Interviewer: The target is Redox-active disulfide protein 2, with this sequence: MEIKVLGPGCANCEKMAEMAKKAVKELGIEAKIEKVSDIQEIMKYTMSTPGLVVNGRLKHSGKPLPSPEKVKELIKSEM

The starting minibinder is: SAEESAEAARKYRNDPEGSLGYLEMRIRRLERDDDDDDDDDDDEAENVLFFLRGIKKEYRDRMSPAQQRRADRLIDRIEDIIRRRR

This is the structural model for those sequences.
């Protein structure tokens, strides 16, 4: 499973990445979590950050941030 | 919504003029909603600035001097919004 967190590396982007890391651990799955800050790569998916991409599909973008429970659900939907 | 943001990205990622127009529309919304300030409006302003700077940097060779000046003016406008909201 590949997870991408899209954004400039702001506090909200870091918070999204931590929620994804926790969700992966709780689900007991192997996943690569990558932070993506290159605008050309981000615009392949969205024009709002922070973004959450799971297995090449955009699951969330922009504010407000999803809850930790919602992040877990979004990741689980791609299992 | 993620669907709206994804559609915008598909439509404008190879269209500097369209990207600037889309981002200007978001700036105009922020300029109209001064009475409804909250944390989401501040994050929207920072988001717009991020994309404006990124587009200016990455698409420099595909933008006319007029488009580059438009990008600079939009950056000035969003930076003013950010300053006023602090």
């Amino acid at each position: 499973m590949e997870i991408k967190v899209l954004g400039p590396g702001c506090a909200n982007c870091e918070k999204m990445a931590e929620m994804a890391k926790k969700a992966v651990k709780e689900l007991g799955i192997e996943a690569k979590i990558e932070k993506v800050s290159d605008i050309q790569e981000i615009m392949k998916y969205t024009m709002s950050t922070p973004g959450l991409v799971v297995n090449g599909r955009l699951k969330h973008s922009g504010k407000p941030l999803p809850s930790p429970e919602k992040v877990k659900e979004l990741i689980k939907s791609e299992m | 919504s993620a669907e709206e943001s994804a559609e915008a990205a598909r439509k404008y990622r190879n269209d500097p003029e369209g990207s600037l127009g889309y981002l200007e529309m978001r700036i105009r919304r922020l300029e109209r909603d001064d009475d409804d300030d909250d944390d989401d409006d501040d994050d929207e302003a920072e988001n717009v600035l991020f994309f404006l700077r990124g587009i200016k940097k990455e698409y420099r060779d595909r933008m006319s001097p007029a488009q580059q000046r438009r990008a600079d003016r939009l950056i000035d406008r969003i930076e003013d919004i950010i300053r006023r909201r602090r």

Designer: All structures and outcomes here are computer predictions, and none has been confirmed by experiment.

Interviewer: What does R13K+E58L+Y59L do to the binder?

Designer: It is predicted to be tolerated, with no real change. Binder position 13 loses most of its contact with target Met43. Leu58 rests on target Gln40 without glutamate's hydrogen bond or Ile39 contact, but also removes a negative charge near target Asp38, so losses and gains may cancel. Leu59 gives up what was only faint contact.

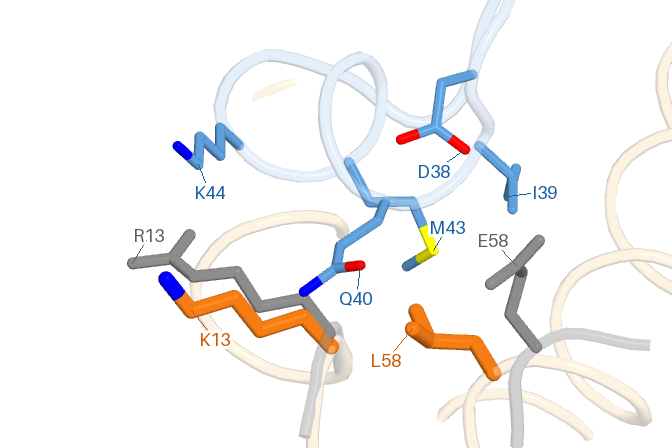
E58L and R13K near target Asp38, Ile39, Gln40 and Met43, with old side chains gray, new ones orange and target residues blue. These views use one predicted model apiece and draw its polar contacts as dashes; only those that persist from model to model count as bonds in the text.

Interviewer: And A6V+R13Y+E58P?

Designer: The modelled interaction gets weaker. The binder's Val6 reaches target Leu58, its Tyr13 lies against Met43 and Lys44, and its Pro58 meets Gln40 and Met43. However, binder Ser5 loses its hydrogen bonds to target Met47 and Ser48. Proline could disturb the third helix, though no mutation can be singled out.

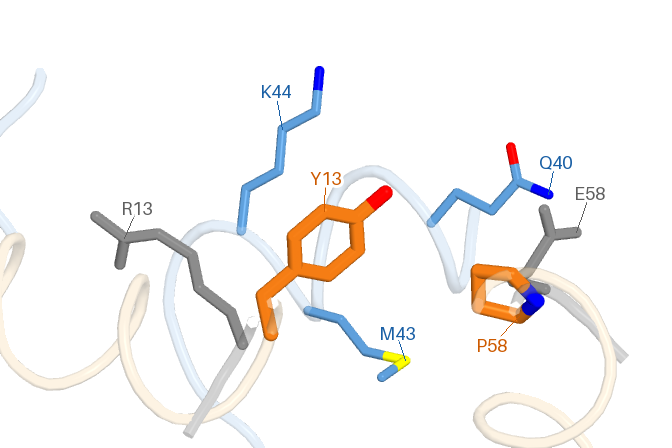
E58P and R13Y near target Gln40, Met43 and Lys44, with the old binder overlaid on the new pose.

Interviewer: What about F51M, in the third helix?

Designer: The predicted effect is negative. Binder Phe51 sits among target Ile39, Ile42, Met43, Met47, Ser48 and Thr49, whereas methionine reaches only Ile39 and Met47. The backbone hydrogen bond from binder Ser5 also goes. A flexible chain probably fills this largely hydrophobic site less well than a flat ring.

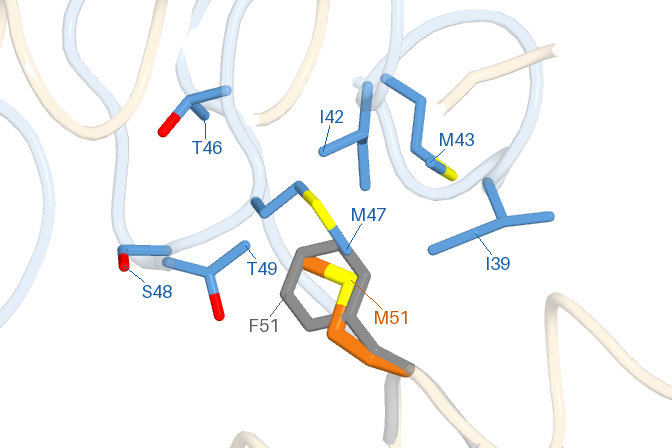
F51M among target Ile39, Ile42, Met43 and Met47.

Interviewer: How does its neighbour respond to F50W?

Designer: The modelled interaction stays about the same. Tryptophan covers target Pro8, Ile39 and Ile42 just as phenylalanine does, so this patch seems to accept either ring.

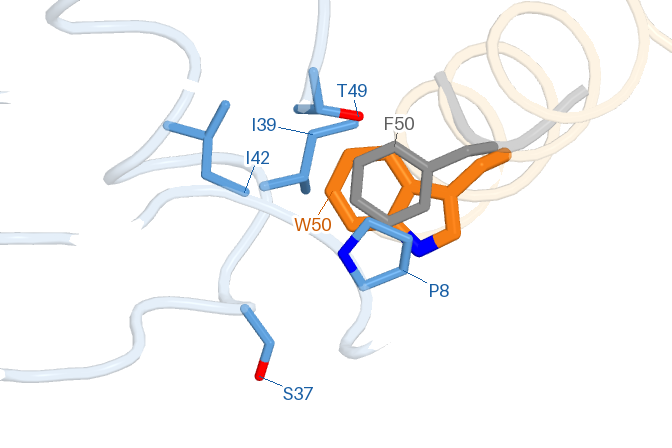
F50W beside target Pro8, Ile39 and Ile42.

Interviewer: What happens with R62Q?

Designer: The predicted effect is neutral. Arg62, in a binder loop, only grazes target Gln40, and glutamine makes no lasting contact. Binder Tyr59 settles against Gln40 while Glu58 loses its hydrogen bond there, suggesting an adaptable edge.

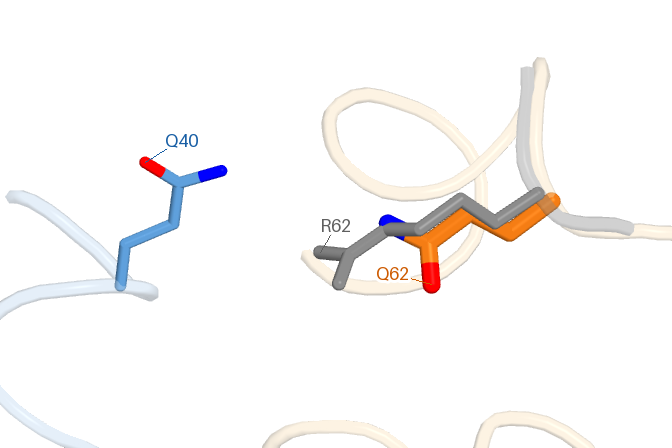
R62Q near target Gln40.

Interviewer: And the variant A8G+R13N+E58R?

Designer: It is predicted to be damaging. Binder Arg58 still hydrogen-bonds to target Gln40 and reaches Met43, but Gly8 and Asn13 offer little contact. Despite some new packing elsewhere, binder Ser5 loses its hydrogen bonds and Ala9 leaves target Met43. Glycine and asparagine may loosen the first helix, but their effects are not separated from arginine's.

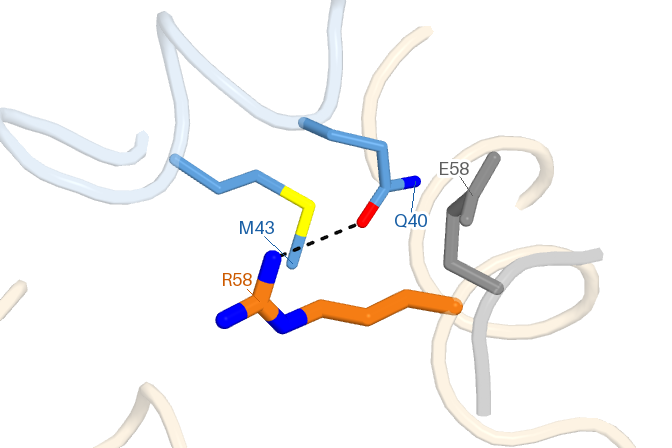
E58R near target Gln40 and Met43, with the old binder overlaid on the new pose.

Interviewer: What does A6F do?

Designer: It is predicted to be tolerated. The new ring in the first helix leans on target Tyr45, while binder Ser5 and Ala9 lose the same contacts as in the previous variant. Those losses evidently need not bring a predicted penalty, perhaps because the ring compensates.

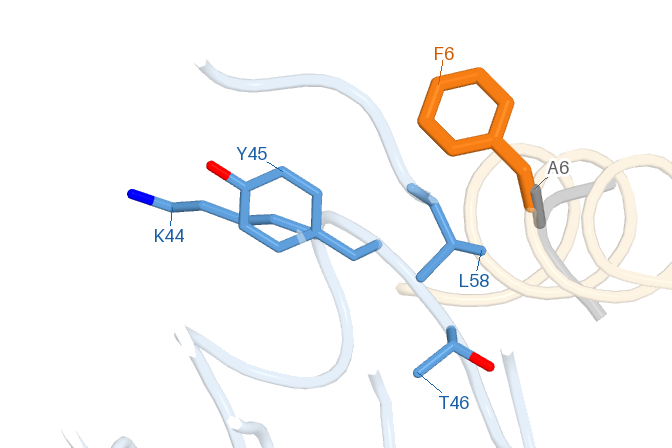
A6F near target Tyr45, Thr46 and Leu58.

Interviewer: How about Y22D+D36P+N47D?

Designer: The modelled interaction hardly changes. Binder Asp47 keeps asparagine's hydrogen bonds to target Thr49 and adds a salt bridge to Lys63. That may offset the loss of binder Tyr22's packing on target Met47 and, again, the Ser5 hydrogen bonds. Binder loop position 36 makes no stable contact before or after.

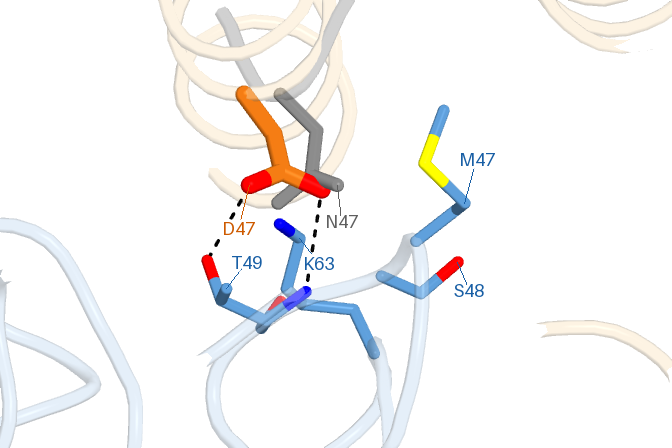
N47D near target Ser48, Thr49 and Lys63.

Interviewer: What about E58L alone?

Designer: Its predicted effect is neutral. Leucine again lies against target Gln40, giving up the hydrogen bond and the Ile39 contact while removing the like charge near Asp38. Glutamate appears dispensable here.

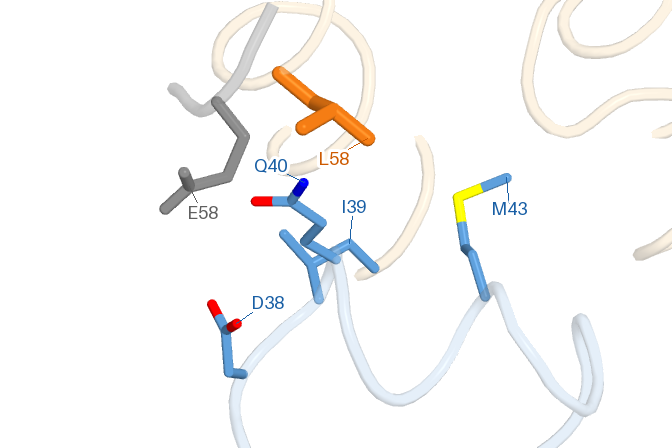
E58L near target Asp38, Ile39 and Gln40.

Interviewer: And Y12T+R26K+Y59K?

Designer: The predicted effect is negative, and the binder cannot be placed reliably, so its new contacts are unknown. Beforehand, binder Tyr12 rests on target Met47, Arg26 hydrogen-bonds to that residue's backbone, and Tyr59 is marginal. Disturbing both Met47 partners is a plausible but unproven cause.

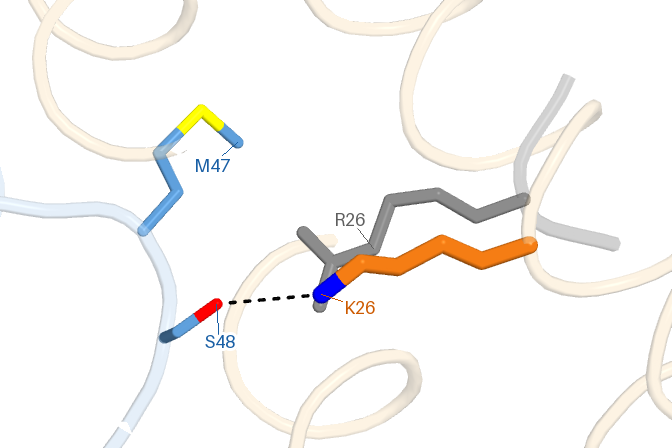
R26K near target Met47 and Ser48.

Interviewer: What does D43L do?

Designer: It is predicted to be tolerated. Binder Asp43 forms a salt bridge with target Lys63, whereas leucine nestles against Lys63 and Pro50. Lysine has a long hydrocarbon stem, so nonpolar contact may substitute for the charge pair.

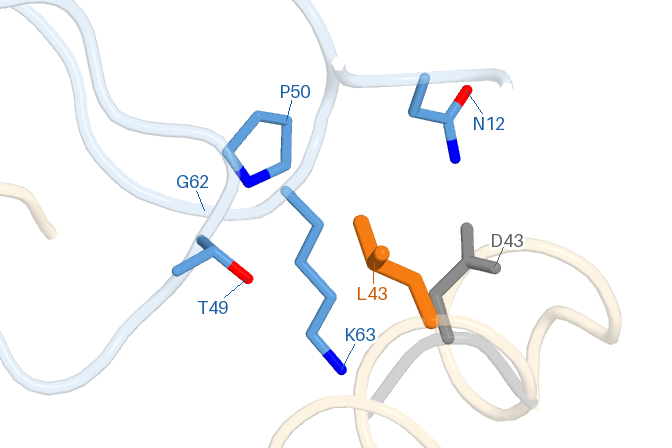
D43L near target Pro50 and Lys63.

Interviewer: How does S5L fare?

Designer: The modelled interaction gets weaker. Ser5, early in the binder's first helix, makes a backbone-to-backbone hydrogen bond with target Met47 and another hydrogen bond with Ser48. Leucine loses both and contacts Ser61 instead, while binder Ala9 leaves target Met43. It may be too bulky to sit close to this loop.

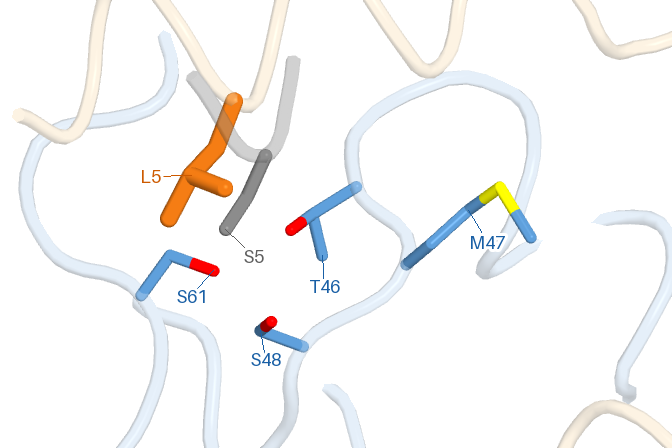
S5L near target Met47, Ser48 and Ser61.

Interviewer: And F51W?

Designer: It is predicted to be severely damaging, and no dependable binding arrangement emerges. The larger ring probably cannot fit between target Ile39, Ile42, Met43 and the Met47 loop. Together with the methionine result, this suggests a site closely matched to phenylalanine.

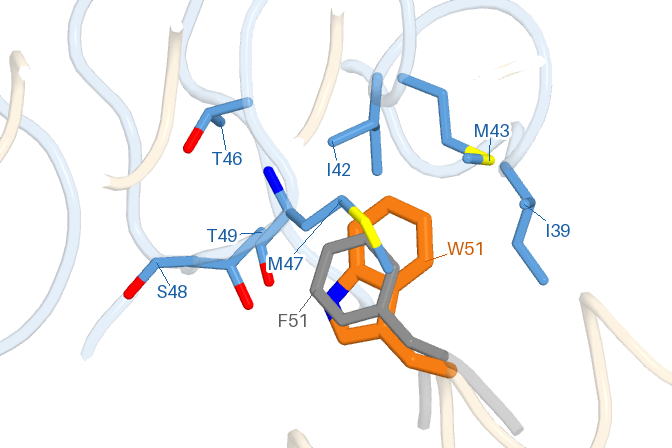
F51W among target Ile39, Ile42, Met43 and Met47.

Interviewer: What happens with S5P?

Designer: The modelled interaction gets much stronger, making this the best design so far. Binder Pro5 keeps the backbone hydrogen bond to target Met47 and trades the Ser48 hydrogen bond for packing against both residues. Proline is compact and often suits a helix's first turn, so it may hold the backbone in place where leucine does not.

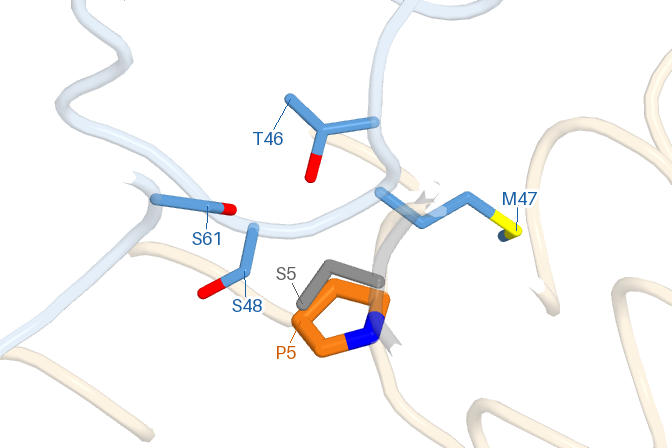
S5P beside target Met47 and Ser48.

Interviewer: With Pro5 carried forward, what does K11R do?

Designer: The predicted effect is neutral. Neither side chain at this position in the binder's first helix holds a contact with the target, and the charge stays the same.

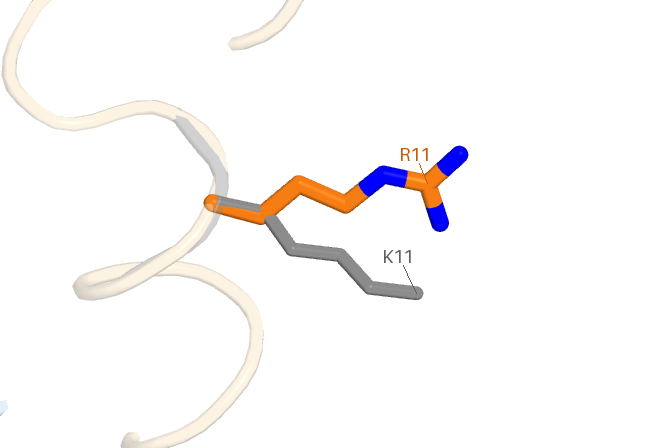
K11R, with no target residue near enough to be drawn.

Interviewer: And A2H+S19M+F50W?

Designer: That is predicted to be advantageous, and becomes the best design so far. In the second helix, binder Met19 packs against target Met43 and Met47, which serine only brushes, while Arg13 and Ile55 give up their packing on Met43. Binder His2 has no regular partner, and Trp50 keeps the Pro8, Ile39 and Ile42 contacts. Since F50W alone is neutral in the starting design, Met19 is a likely contributor, but no variant isolates it.

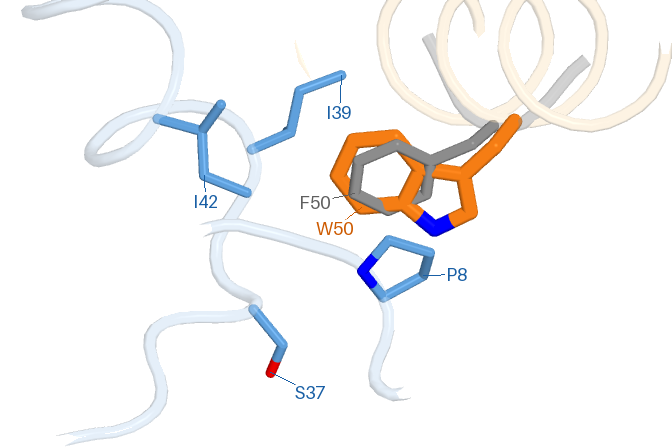
F50W beside target Pro8, Ile39 and Ile42.

Interviewer: Building on that design, what about A6L+A9E+L23H?

Designer: The predicted effect is strongly negative. Binder Glu9 hydrogen-bonds to the backbone of target Met47, replacing alanine's fit against Thr46. Binder His23 loses most of leucine's contact with Met47, and Leu6 only skims target Leu58. Binder Tyr12 and Arg13 gain contacts, but Pro5 loses its hold on Met47 and Ser48. Crowding at position 9 or polarity at 23 could be responsible.

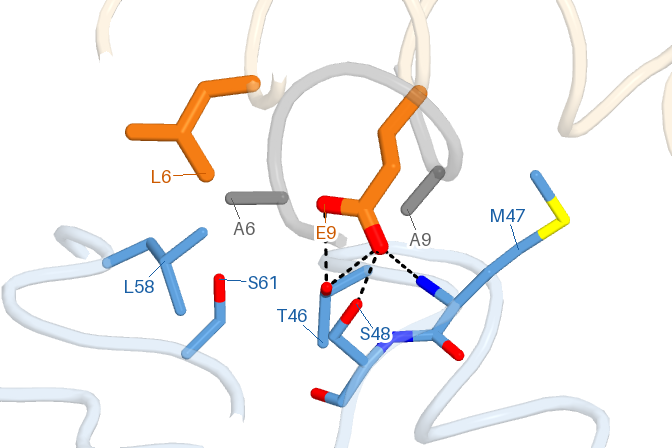
A9E and A6L near target Thr46, Met47 and Leu58, with the old binder overlaid on the new pose.

Interviewer: And A9R+R13F+E58L?

Designer: The modelled interaction gets much weaker, and the binder shifts on the target. Its Arg9 leaves Thr46 and scarcely reaches Tyr45, while its Phe13 trades a hydrogen bond to the Lys44 backbone for packing on Thr46 and Met47. Binder Leu58 keeps only Gln40, and Pro5 again comes away despite new contacts elsewhere. E58L is tolerated in the starting design, so suspicion falls on the other mutations, especially as the previous variant also enlarges Ala9.

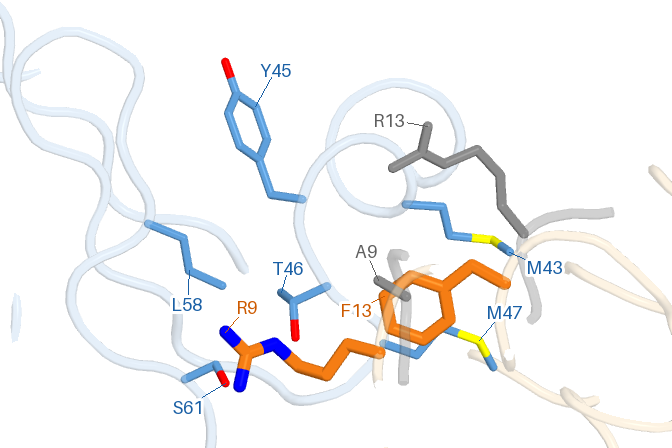
A9R and R13F near target Tyr45, Thr46 and Met47, with the old binder overlaid on the new pose.

Interviewer: What does N47D do by itself?

Designer: It is predicted to be tolerated, without a gain. Aspartate keeps the hydrogen bonds to target Thr49 and adds packing there, but forms no Lys63 salt bridge this time. Either small polar side chain seems to serve.

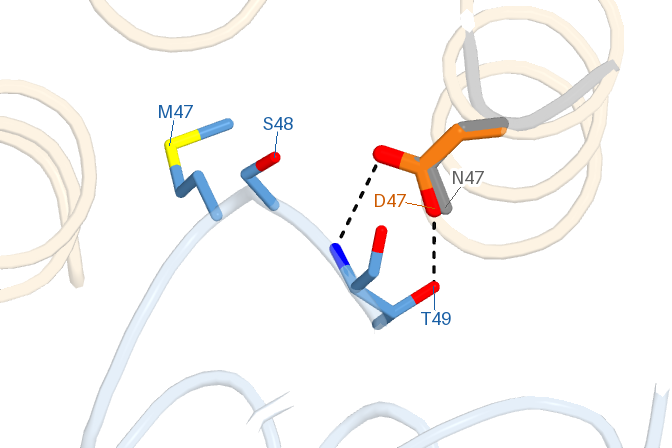
N47D near target Ser48 and Thr49.

Interviewer: Which design is best overall?

Designer: The one carrying A2H+S5P+S19M+F50W. Its interface is confidently modelled, and its predicted interaction is much stronger than the starting design's. Its sequence is: SHEEPAEAARKYRNDPEGMLGYLEMRIRRLERDDDDDDDDDDDEAENVLWFLRGIKKEYRDRMSPAQQRRADRLIDRIEDIIRRRR

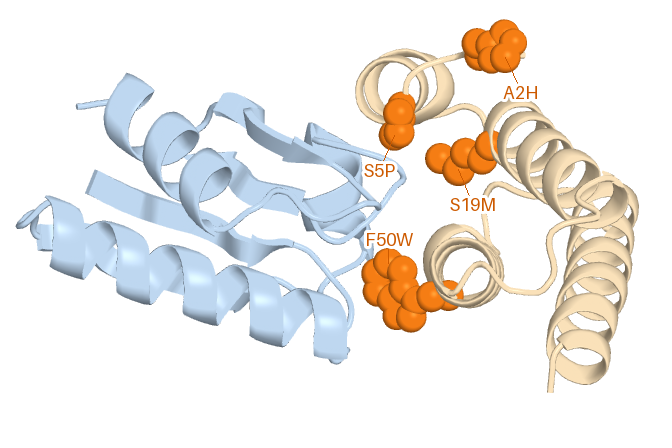
The final complex, with the target pale blue, the binder pale orange and the mutated side chains as orange spheres.

Interviewer: What does this target want from a binder?

Designer: The predictions favor a close fit around target Met47 and the hydrophobic surface of Ile39, Ile42 and Met43. On the binder, that means proline at 5 against the Met47 loop, phenylalanine at 51, and phenylalanine or tryptophan at 50. Binder Met19, Tyr22 and Leu23 surround Met47 while Arg26 bonds to its backbone, although Tyr22 can be lost in one combination without predicted cost.

Binder position 47 suits asparagine or aspartate for hydrogen bonding to target Thr49. The edges are more forgiving: binder position 43 accepts aspartate or leucine beside target Lys63, and 58 accepts glutamate or leucine beside Gln40.

The predictions argue against leucine at binder position 5 and methionine or tryptophan at 51. With less certainty, because the evidence comes from combined mutations, they also discourage large charged residues at 9 and disturbing several Met47 partners at once.